The target is an aminoglycoside phosphotransferase from an unclassified Richelia.

Target sequence: MPKIEVYERIAKTVLNQYALVDEKIQFLGHSENVTFFVETATEKFLLRIHQPISVSTDKQWQRPDIIESELLWLTALHRHTDIVVQEPVQNQQGKWITQIIENDTLNILYCSLLHWIDGNISETRANIATSLPTRLTNGSIAST

Starting nanobody, numbered sequentially along the chain: EVQLVESGGGLVQAGGSLRLSCVASGITLNGGATAWYRQPPGNERDWVATIFSEGTFYADSVKGRFTVSRDNAKNTLYLQMNSLEPEDTATYYCWDNGSGIWGQGTLVTVSS

Predicted complex (target, then binder):
Amino acid sequence: MPKIEVYERIAKTVLNQYALVDEKIQFLGHSENVTFFVETATEKFLLRIHQPISVSTDKQWQRPDIIESELLWLTALHRHTDIVVQEPVQNQQGKWITQIIENDTLNILYCSLLHWIDGNISETRANIATSLPTRLTNGSIAST
Amino acid sequence: EVQLVESGGGLVQAGGSLRLSCVASGITLNGGATAWYRQPPGNERDWVATIFSEGTFYADSVKGRFTVSRDNAKNTLYLQMNSLEPEDTATYYCWDNGSGIWGQGTLVTVSS
């Protein structure tokens, strides 16, 4: 149906900017982000397309700054604590955020790629991407 | 032939419950993500819930009221819908990511 195929094209285009080989994608859901499971022969990831289901009047340039702050926070948690988080992945340009223009609307979309955490992931953890960063993005980070 | 067949739709009062089923033939649902979508009258098809080997995911509008599940022995996807609201009125479709196949849909009507 119409919307899945659009996001699948966007996801494939975004993933071309990462050093992945023979990746397969599976649509997971759309709430705060459009999310895909991404799998190669050796690795698993979560792709996030930062487009909430609700229309927002916030300027998109503010969202890249908020998204990047979240990704830096995740990286710090991964490197300096025992907290289990989905570690961010840099694209081939060394950036945490990948920018793409959606062909149908010409809107700029921002995307991020995170390592997947194996195991019995609950709906809360999977839908949020991580227990800390998503809550900060939805409430605390947006307020700051 | 690969088919997805939904059933369990009908007319229900607001606050009621329904359980939808999606029976697959020609493919195995347990191998990938499978999902429920719904199309309200005169609107586009919207994502409702996904079940996947690594977890379940729900649209905000149904979270806490709907539960997606899968019975591997019966090759069947389920959607338990509780606390139904008139806004839940739609044709419900199941979708399999691996095959890209949609079912024919089952109509749910929630009266106020």
């Amino acid at each position: 149906m119409p919307k899945i195929e659009v996001y699948e094209r966007i996801a494939k285009t975004v993933l071309n900017q990462y050093a992945l080989v023979d990746e397969k994608i599976q649509f997971l859901g759309h709430s705060e982000n459009v999310t895909f499971f991404v799998e190669t022969a050796t690795e698993k990831f979560l792709l996030r397309i930062h487009q909430p289901i609700s229309v927002s009047t916030d300027k998109q340039w503010q969202r890249p700054d908020i998204i990047e702050s979240e990704l830096l926070w995740l990286t710090a948690l991964h490197r300096h604590t025992d907290i289990v988080v989905q570690e961010p992945v840099q694209n081939q340009q060394g950036k945490w955020i990948t920018q793409i223009i959606e062909n149908d609307t010409l809107n700029i979309l921002y995307c991020s790629l995170l390592h997947w955490i194996d195991g019995n992931i609950s709906e809360t953890r999977a839908n949020i991407a991580t227990s800390l960063p998503t809550r900060l993005t939805n409430g605390s980070i947006a307020s700051t | 032939e690969v088919q997805l067949v939904e059933s369990g739709g009908g007319l229900v009062q607001a606050g009621g419950s329904l359980r939808l089923s999606c029976v697959a033939s020609g493919i195995t649902l347990n191998g990938g993500a499978t999902a429920w979508y719904r199309q309200p009258p005169g609107n586009e098809r919207d994502w409702v819930a996904t079940i996947f080997s690594e977890g379940t995911f729900y649209a905000d509008s149904v979270k806490g009221r709907f539960t997606v599940s899968r019975d591997n022995a019966k090759n069947t996807l389920y959607l338990q819908m509780n606390s139904l609201e008139p806004e839940d009125t739609a044709t419900y479709y199941c979708w399999d990511n691996g095959s890209g196949i949609w079912g024919q849909g089952t109509l749910v009507t929630v009266s106020s």

All structures and binding changes described here were predicted by computer, and none was measured experimentally.

## Candidate 1: N97Y

Asn97, in the nanobody's CDR3, rested against the target's Gln26 and was replaced with tyrosine. Predicted binding was reduced, so the starting design remained the baseline. The variant could not be placed reliably on the target, which left no contacts to explain the loss.

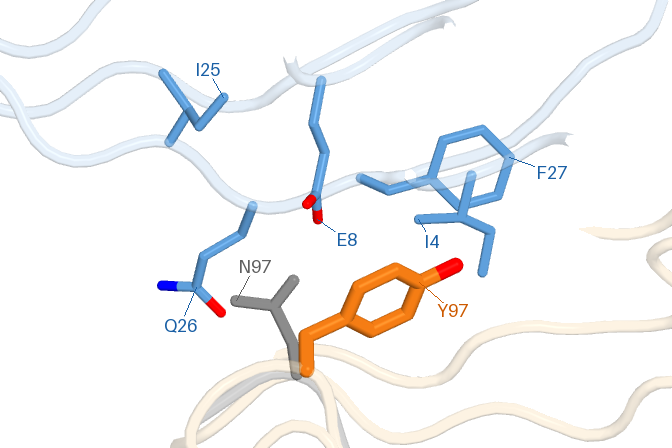
N97Y laid onto the baseline pose, with the old side chain gray, the new one orange, and target residues including Glu8, Gln26 and Phe27 blue. Only one of the repeated predictions is pictured each time, with dashes for its possible hydrogen bonds; the discussion ignores those that don't recur across predictions.

## Candidate 2: T50M

In CDR2, Thr50 packed against the target's Leu28 and hydrogen-bonded to its backbone. With methionine there, the candidate scored below the baseline. No dependable pose emerged, but methionine is longer and has no hydroxyl, so it probably could not reproduce that close polar contact.

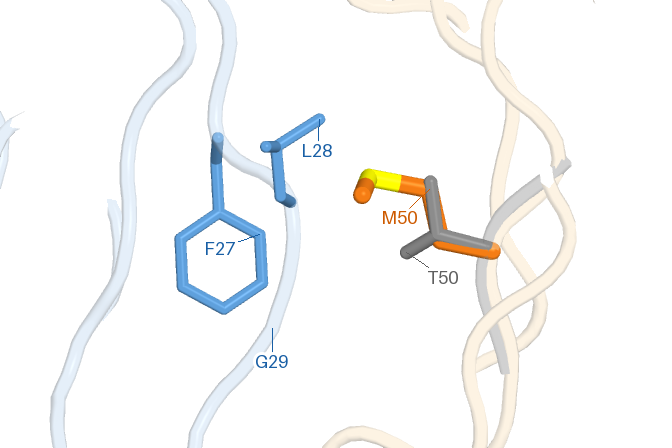
T50M superimposed on the baseline pose, beside target residues Phe27, Leu28 and Gly29.

## Candidate 3: N97S

This mutation shortened Asn97, the CDR3 neighbour of the target's Gln26, to serine. Computed binding went down, and the binding mode became uncertain. Both a larger and a smaller residue had now done worse, suggesting that asparagine suited this site in the starting design.

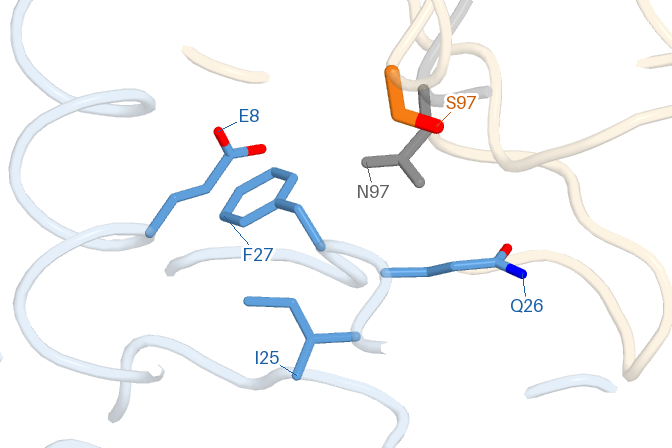
N97S with target residues Glu8, Ile25, Gln26 and Phe27.

## Candidate 4: T50W

Tryptophan was tried in place of Thr50, which bonded to the backbone of the target's Leu28. The mutation was predicted to impair binding and yielded no trustworthy pose. Taken with methionine, it suggested that this position needed a compact hydrogen-bonding group more than extra hydrophobic bulk.

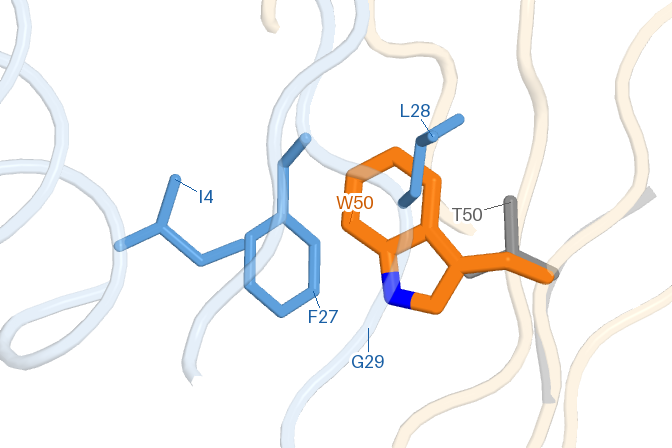
T50W laid onto the baseline pose, near target residues Ile4, Phe27 and Leu28.

## Candidate 5: F57H

Phe57 of CDR2, which lay against the target's Leu28, became histidine. This candidate was predicted to bind worse than the baseline. Its placement was too uncertain for contacts to be read, although a smaller, more polar ring would plausibly be a poorer partner for leucine.

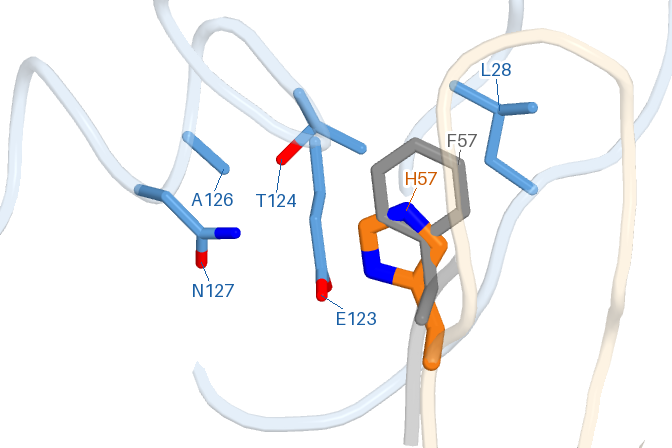
F57H with target residues including Leu28, Glu123 and Thr124.

## Candidate 6: G55Y

Gly55 in CDR2 had no consistent contact with the target and was changed to tyrosine. Predicted binding was greatly improved, and the candidate became the baseline.

The new ring packed against the target's Trp116, and the tyrosine hydrogen-bonded to the target backbone at Ile117 and Gly119. Elsewhere, the nanobody's Ala33 and Phe52 stopped packing against target Gln26, and its Glu54 lost a salt bridge to target Lys44. The new anchor apparently outweighed those losses, probably because tyrosine could both cover nonpolar surface and reach the backbone of this loop.

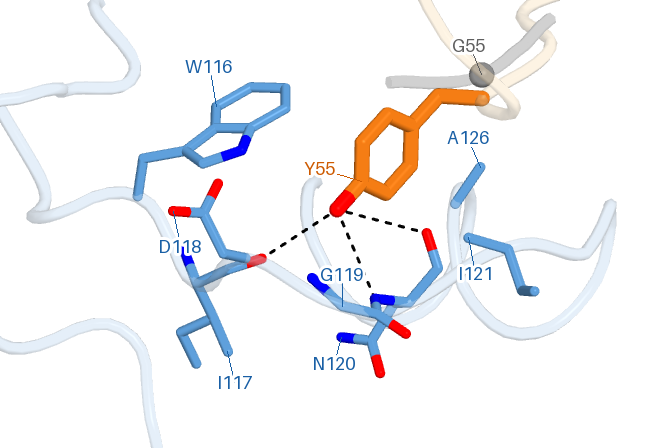
G55Y with target residues including Trp116, Ile117 and Gly119.

## Candidate 7: A33S

With G55Y carried forward, Ala33 in CDR1 was mutated to serine. The alanine had made a backbone hydrogen bond to the target's Gln26. Computed binding went up, making the double mutant the baseline.

Ser33 kept that bond, packed against Gln26 and added a hydrogen bond to the backbone of target Phe27. Other nanobody residues gained contacts too: Phe52 with target Gln26, Trp95 with target Phe27, and Asn97 through a hydrogen bond to target Glu8. The small hydroxyl may have seated the nanobody more snugly along this strand.

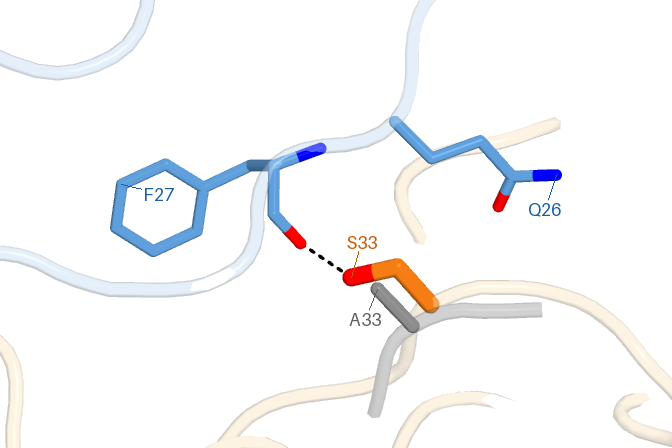
A33S beside target residues Gln26 and Phe27.

## Candidate 8: F57L

Leucine replaced the nanobody's Phe57, whose ring still leaned on the target's Leu28. The candidate scored below the baseline. Leu57 only grazed Leu28, so hydrophobicity alone seemed insufficient without the reach and broad face of the phenyl ring.

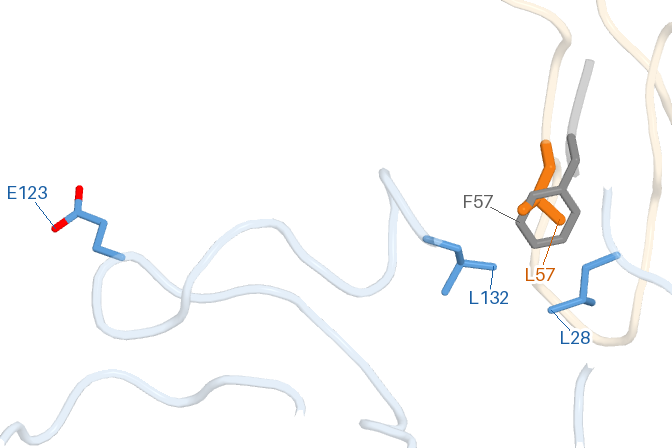
F57L with target residues Leu28, Glu123 and Leu132.

## Candidate 9: Y55D

In the baseline, Tyr55 of CDR2 lay against the target's Trp116 and bonded to the backbone of its Gly119. Substituting aspartate reduced predicted binding. The nanobody shifted, and Asp55 made only glancing contact with target Trp116, Ser122 and Glu123. A short, charged side chain presumably could not replace the aromatic packing.

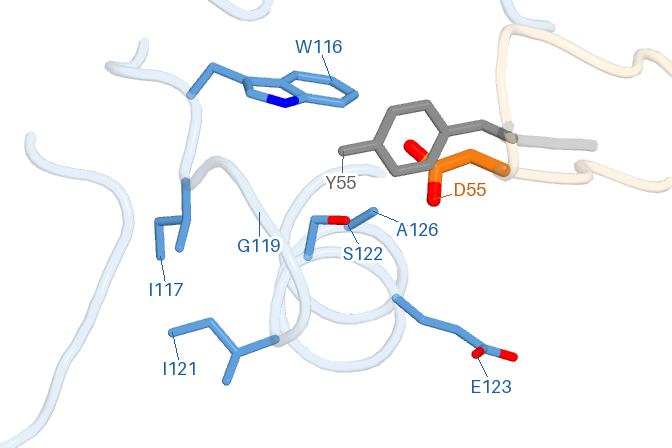
Y55D with target residues including Trp116, Gly119, Ser122 and Glu123.

## Candidate 10: G31D

Aspartate was introduced at Gly31, a CDR1 position with no stable partner on the target. Predicted binding was essentially unchanged, and the baseline stood. Although the pose moved, Asp31 found no lasting contact either, which may be why the added charge mattered little.

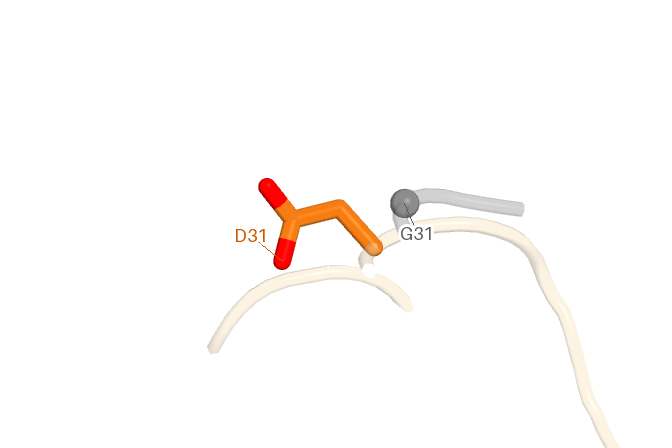
G31D, with no target residue near enough to be drawn.

## Candidate 11: N97Y

Tyrosine was tried again at position 97, now alongside Ser33 and Tyr55. In this baseline, Asn97 hydrogen-bonded to the target's Glu8 and to the backbone of its Phe27. The candidate scored about level with the baseline and was not kept.

Tyr97 also bonded to Glu8 and packed against target Glu8, Gln26 and Phe27, but it lacked the backbone bond, and the nanobody's Ser33 no longer packed against Gln26. Gains and losses may have cancelled. The same mutation had lowered computed binding in the starting design, so its effect appeared to depend on the surrounding interface.

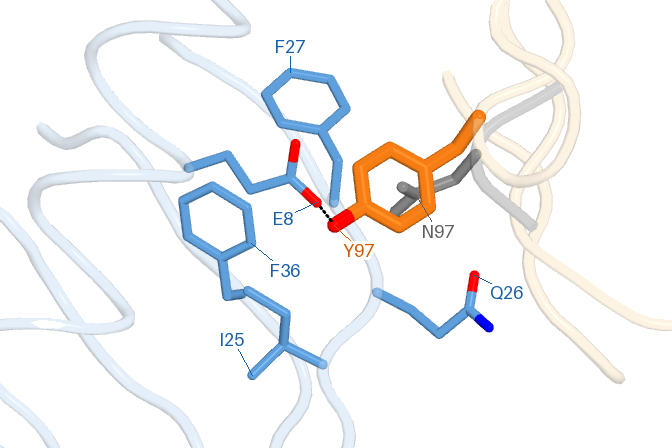
N97Y with target residues including Glu8, Gln26 and Phe27.

## Candidate 12: F52Y

Phe52 in CDR2 nestled against the target's Gln26, Leu28 and Phe37. Adding a hydroxyl to make tyrosine was predicted to impair binding. Tyr52 touched the same residues, and the nanobody's Tyr55 even gained a hydrogen bond to target Trp116, so the contacts did not explain the result. One possibility is the cost of placing a hydroxyl in a largely nonpolar patch.

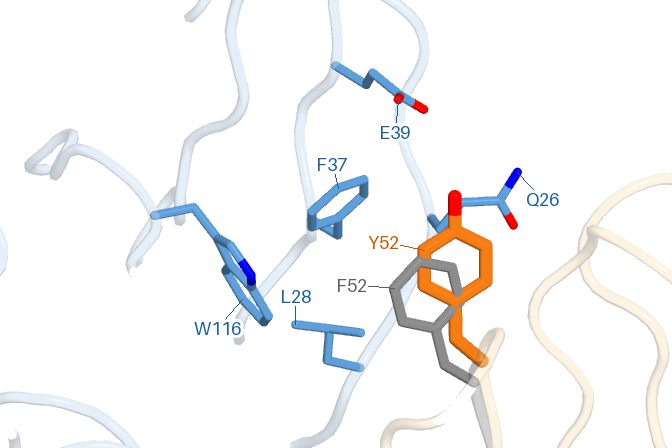
F52Y among target residues including Gln26, Leu28, Phe37 and Trp116.

## Candidate 13: N30D

Asn30 of CDR1, which did not engage the target consistently, became aspartate. Computed binding stayed about the same, and the mutation was not carried forward. Asp30 likewise found no partner. The nanobody's Tyr55 picked up packing against target Ile121, evidently to little effect.

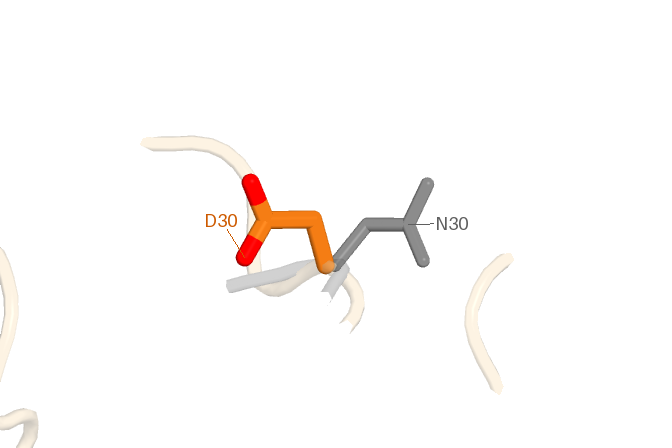
N30D, with no target residue within drawing distance.

## Candidate 14: E54Y

Glu54 in CDR2 had no persistent target contact in this baseline and was exchanged for tyrosine. The variant was predicted to bind about as well as the baseline, which was retained. The pose shifted, but Tyr54 formed no regular contact. An aromatic ring in this loop seemed to help only where it met a suitable surface, as at neighbouring position 55.

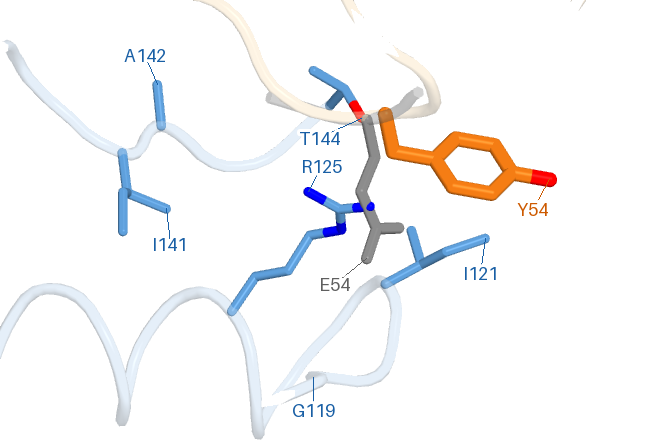
E54Y with target residues including Gly119, Ile121 and Arg125.

## Candidate 15: F57V

Valine took the place of Phe57, the CDR2 ring resting on the target's Leu28. Computed binding went down sharply, and no reliable pose was found. Short, branched valine probably could not span the gap to Leu28. Together with histidine and leucine, it pointed to a need for a large, nonpolar ring.

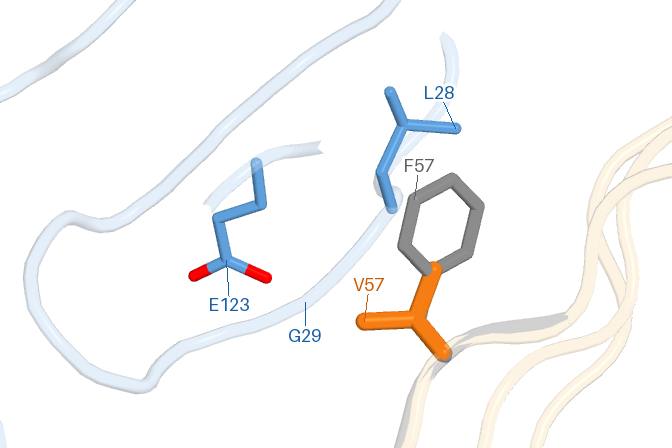
V57 of the F57V variant laid onto the baseline pose, with target residues Leu28, Gly29 and Glu123.

## Candidate 16: T56D

Thr56, between Tyr55 and Phe57 in CDR2, made no sustained contact with the target. Changing it to aspartate left predicted binding effectively unchanged, and the baseline was kept. Asp56 was similarly unengaged, consistent with a side chain that contributed little to the interface.

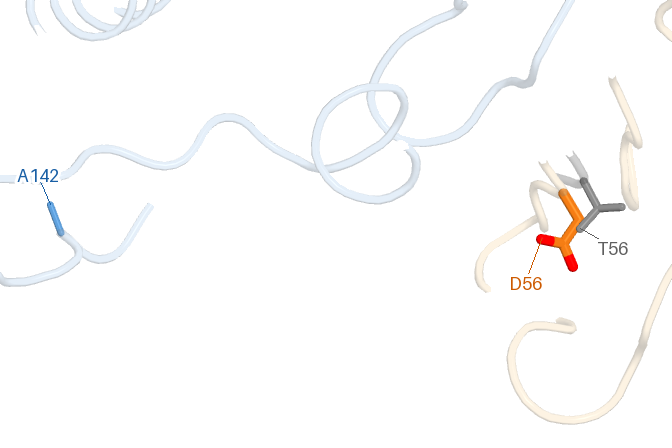
T56D with target residue Ala142.

## The final design and what the predictions favored

The best design was candidate 7, carrying G55Y and A33S. It was predicted to bind far better than the starting nanobody, with moderate confidence in the modelled interface.

Final sequence: EVQLVESGGGLVQAGGSLRLSCVASGITLNGGSTAWYRQPPGNERDWVATIFSEYTFYADSVKGRFTVSRDNAKNTLYLQMNSLEPEDTATYYCWDNGSGIWGQGTLVTVSS

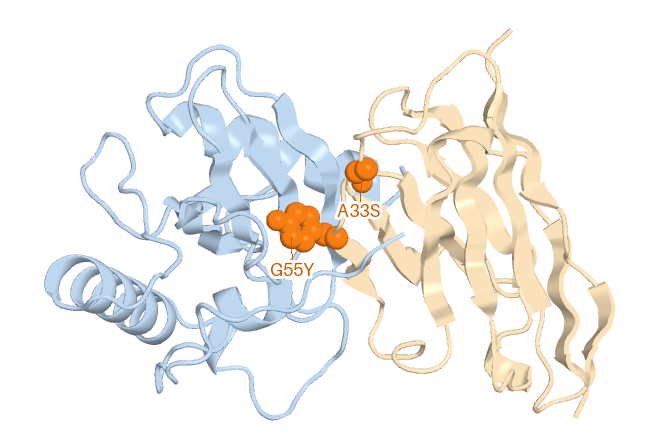
The final complex, with the target pale blue, the nanobody pale orange, and the side chains introduced by A33S and G55Y as orange spheres.

The predictions favored a binder that gripped the target strand from Gln26 to Leu28 with small hydroxyl groups and aromatic rings. The nanobody's Ser33 and Thr50 bonded to the target backbone at Phe27 and Leu28, respectively, while its Phe52 and Phe57 covered Leu28. The largest gain came from tyrosine at position 55, which added an anchor at the target's Trp116 and Gly119.

Asn97 in CDR3 supplied hydrogen bonds to target Glu8 and Phe27, and tyrosine was tolerated there only in the improved design. The nanobody's Trp47 lay against target Phe27, Gly29 and His30, and its Trp95 against target Ile4 and Phe27, though neither tryptophan was varied.

On the binder, the predictions argued against bulk at position 50, an added hydroxyl at 52, aspartate at 55, smaller or more polar residues at 57 and, in the starting design, serine at 97. The mutations tried at positions 30, 31, 54 and 56, which lacked stable target contacts, brought no predicted benefit.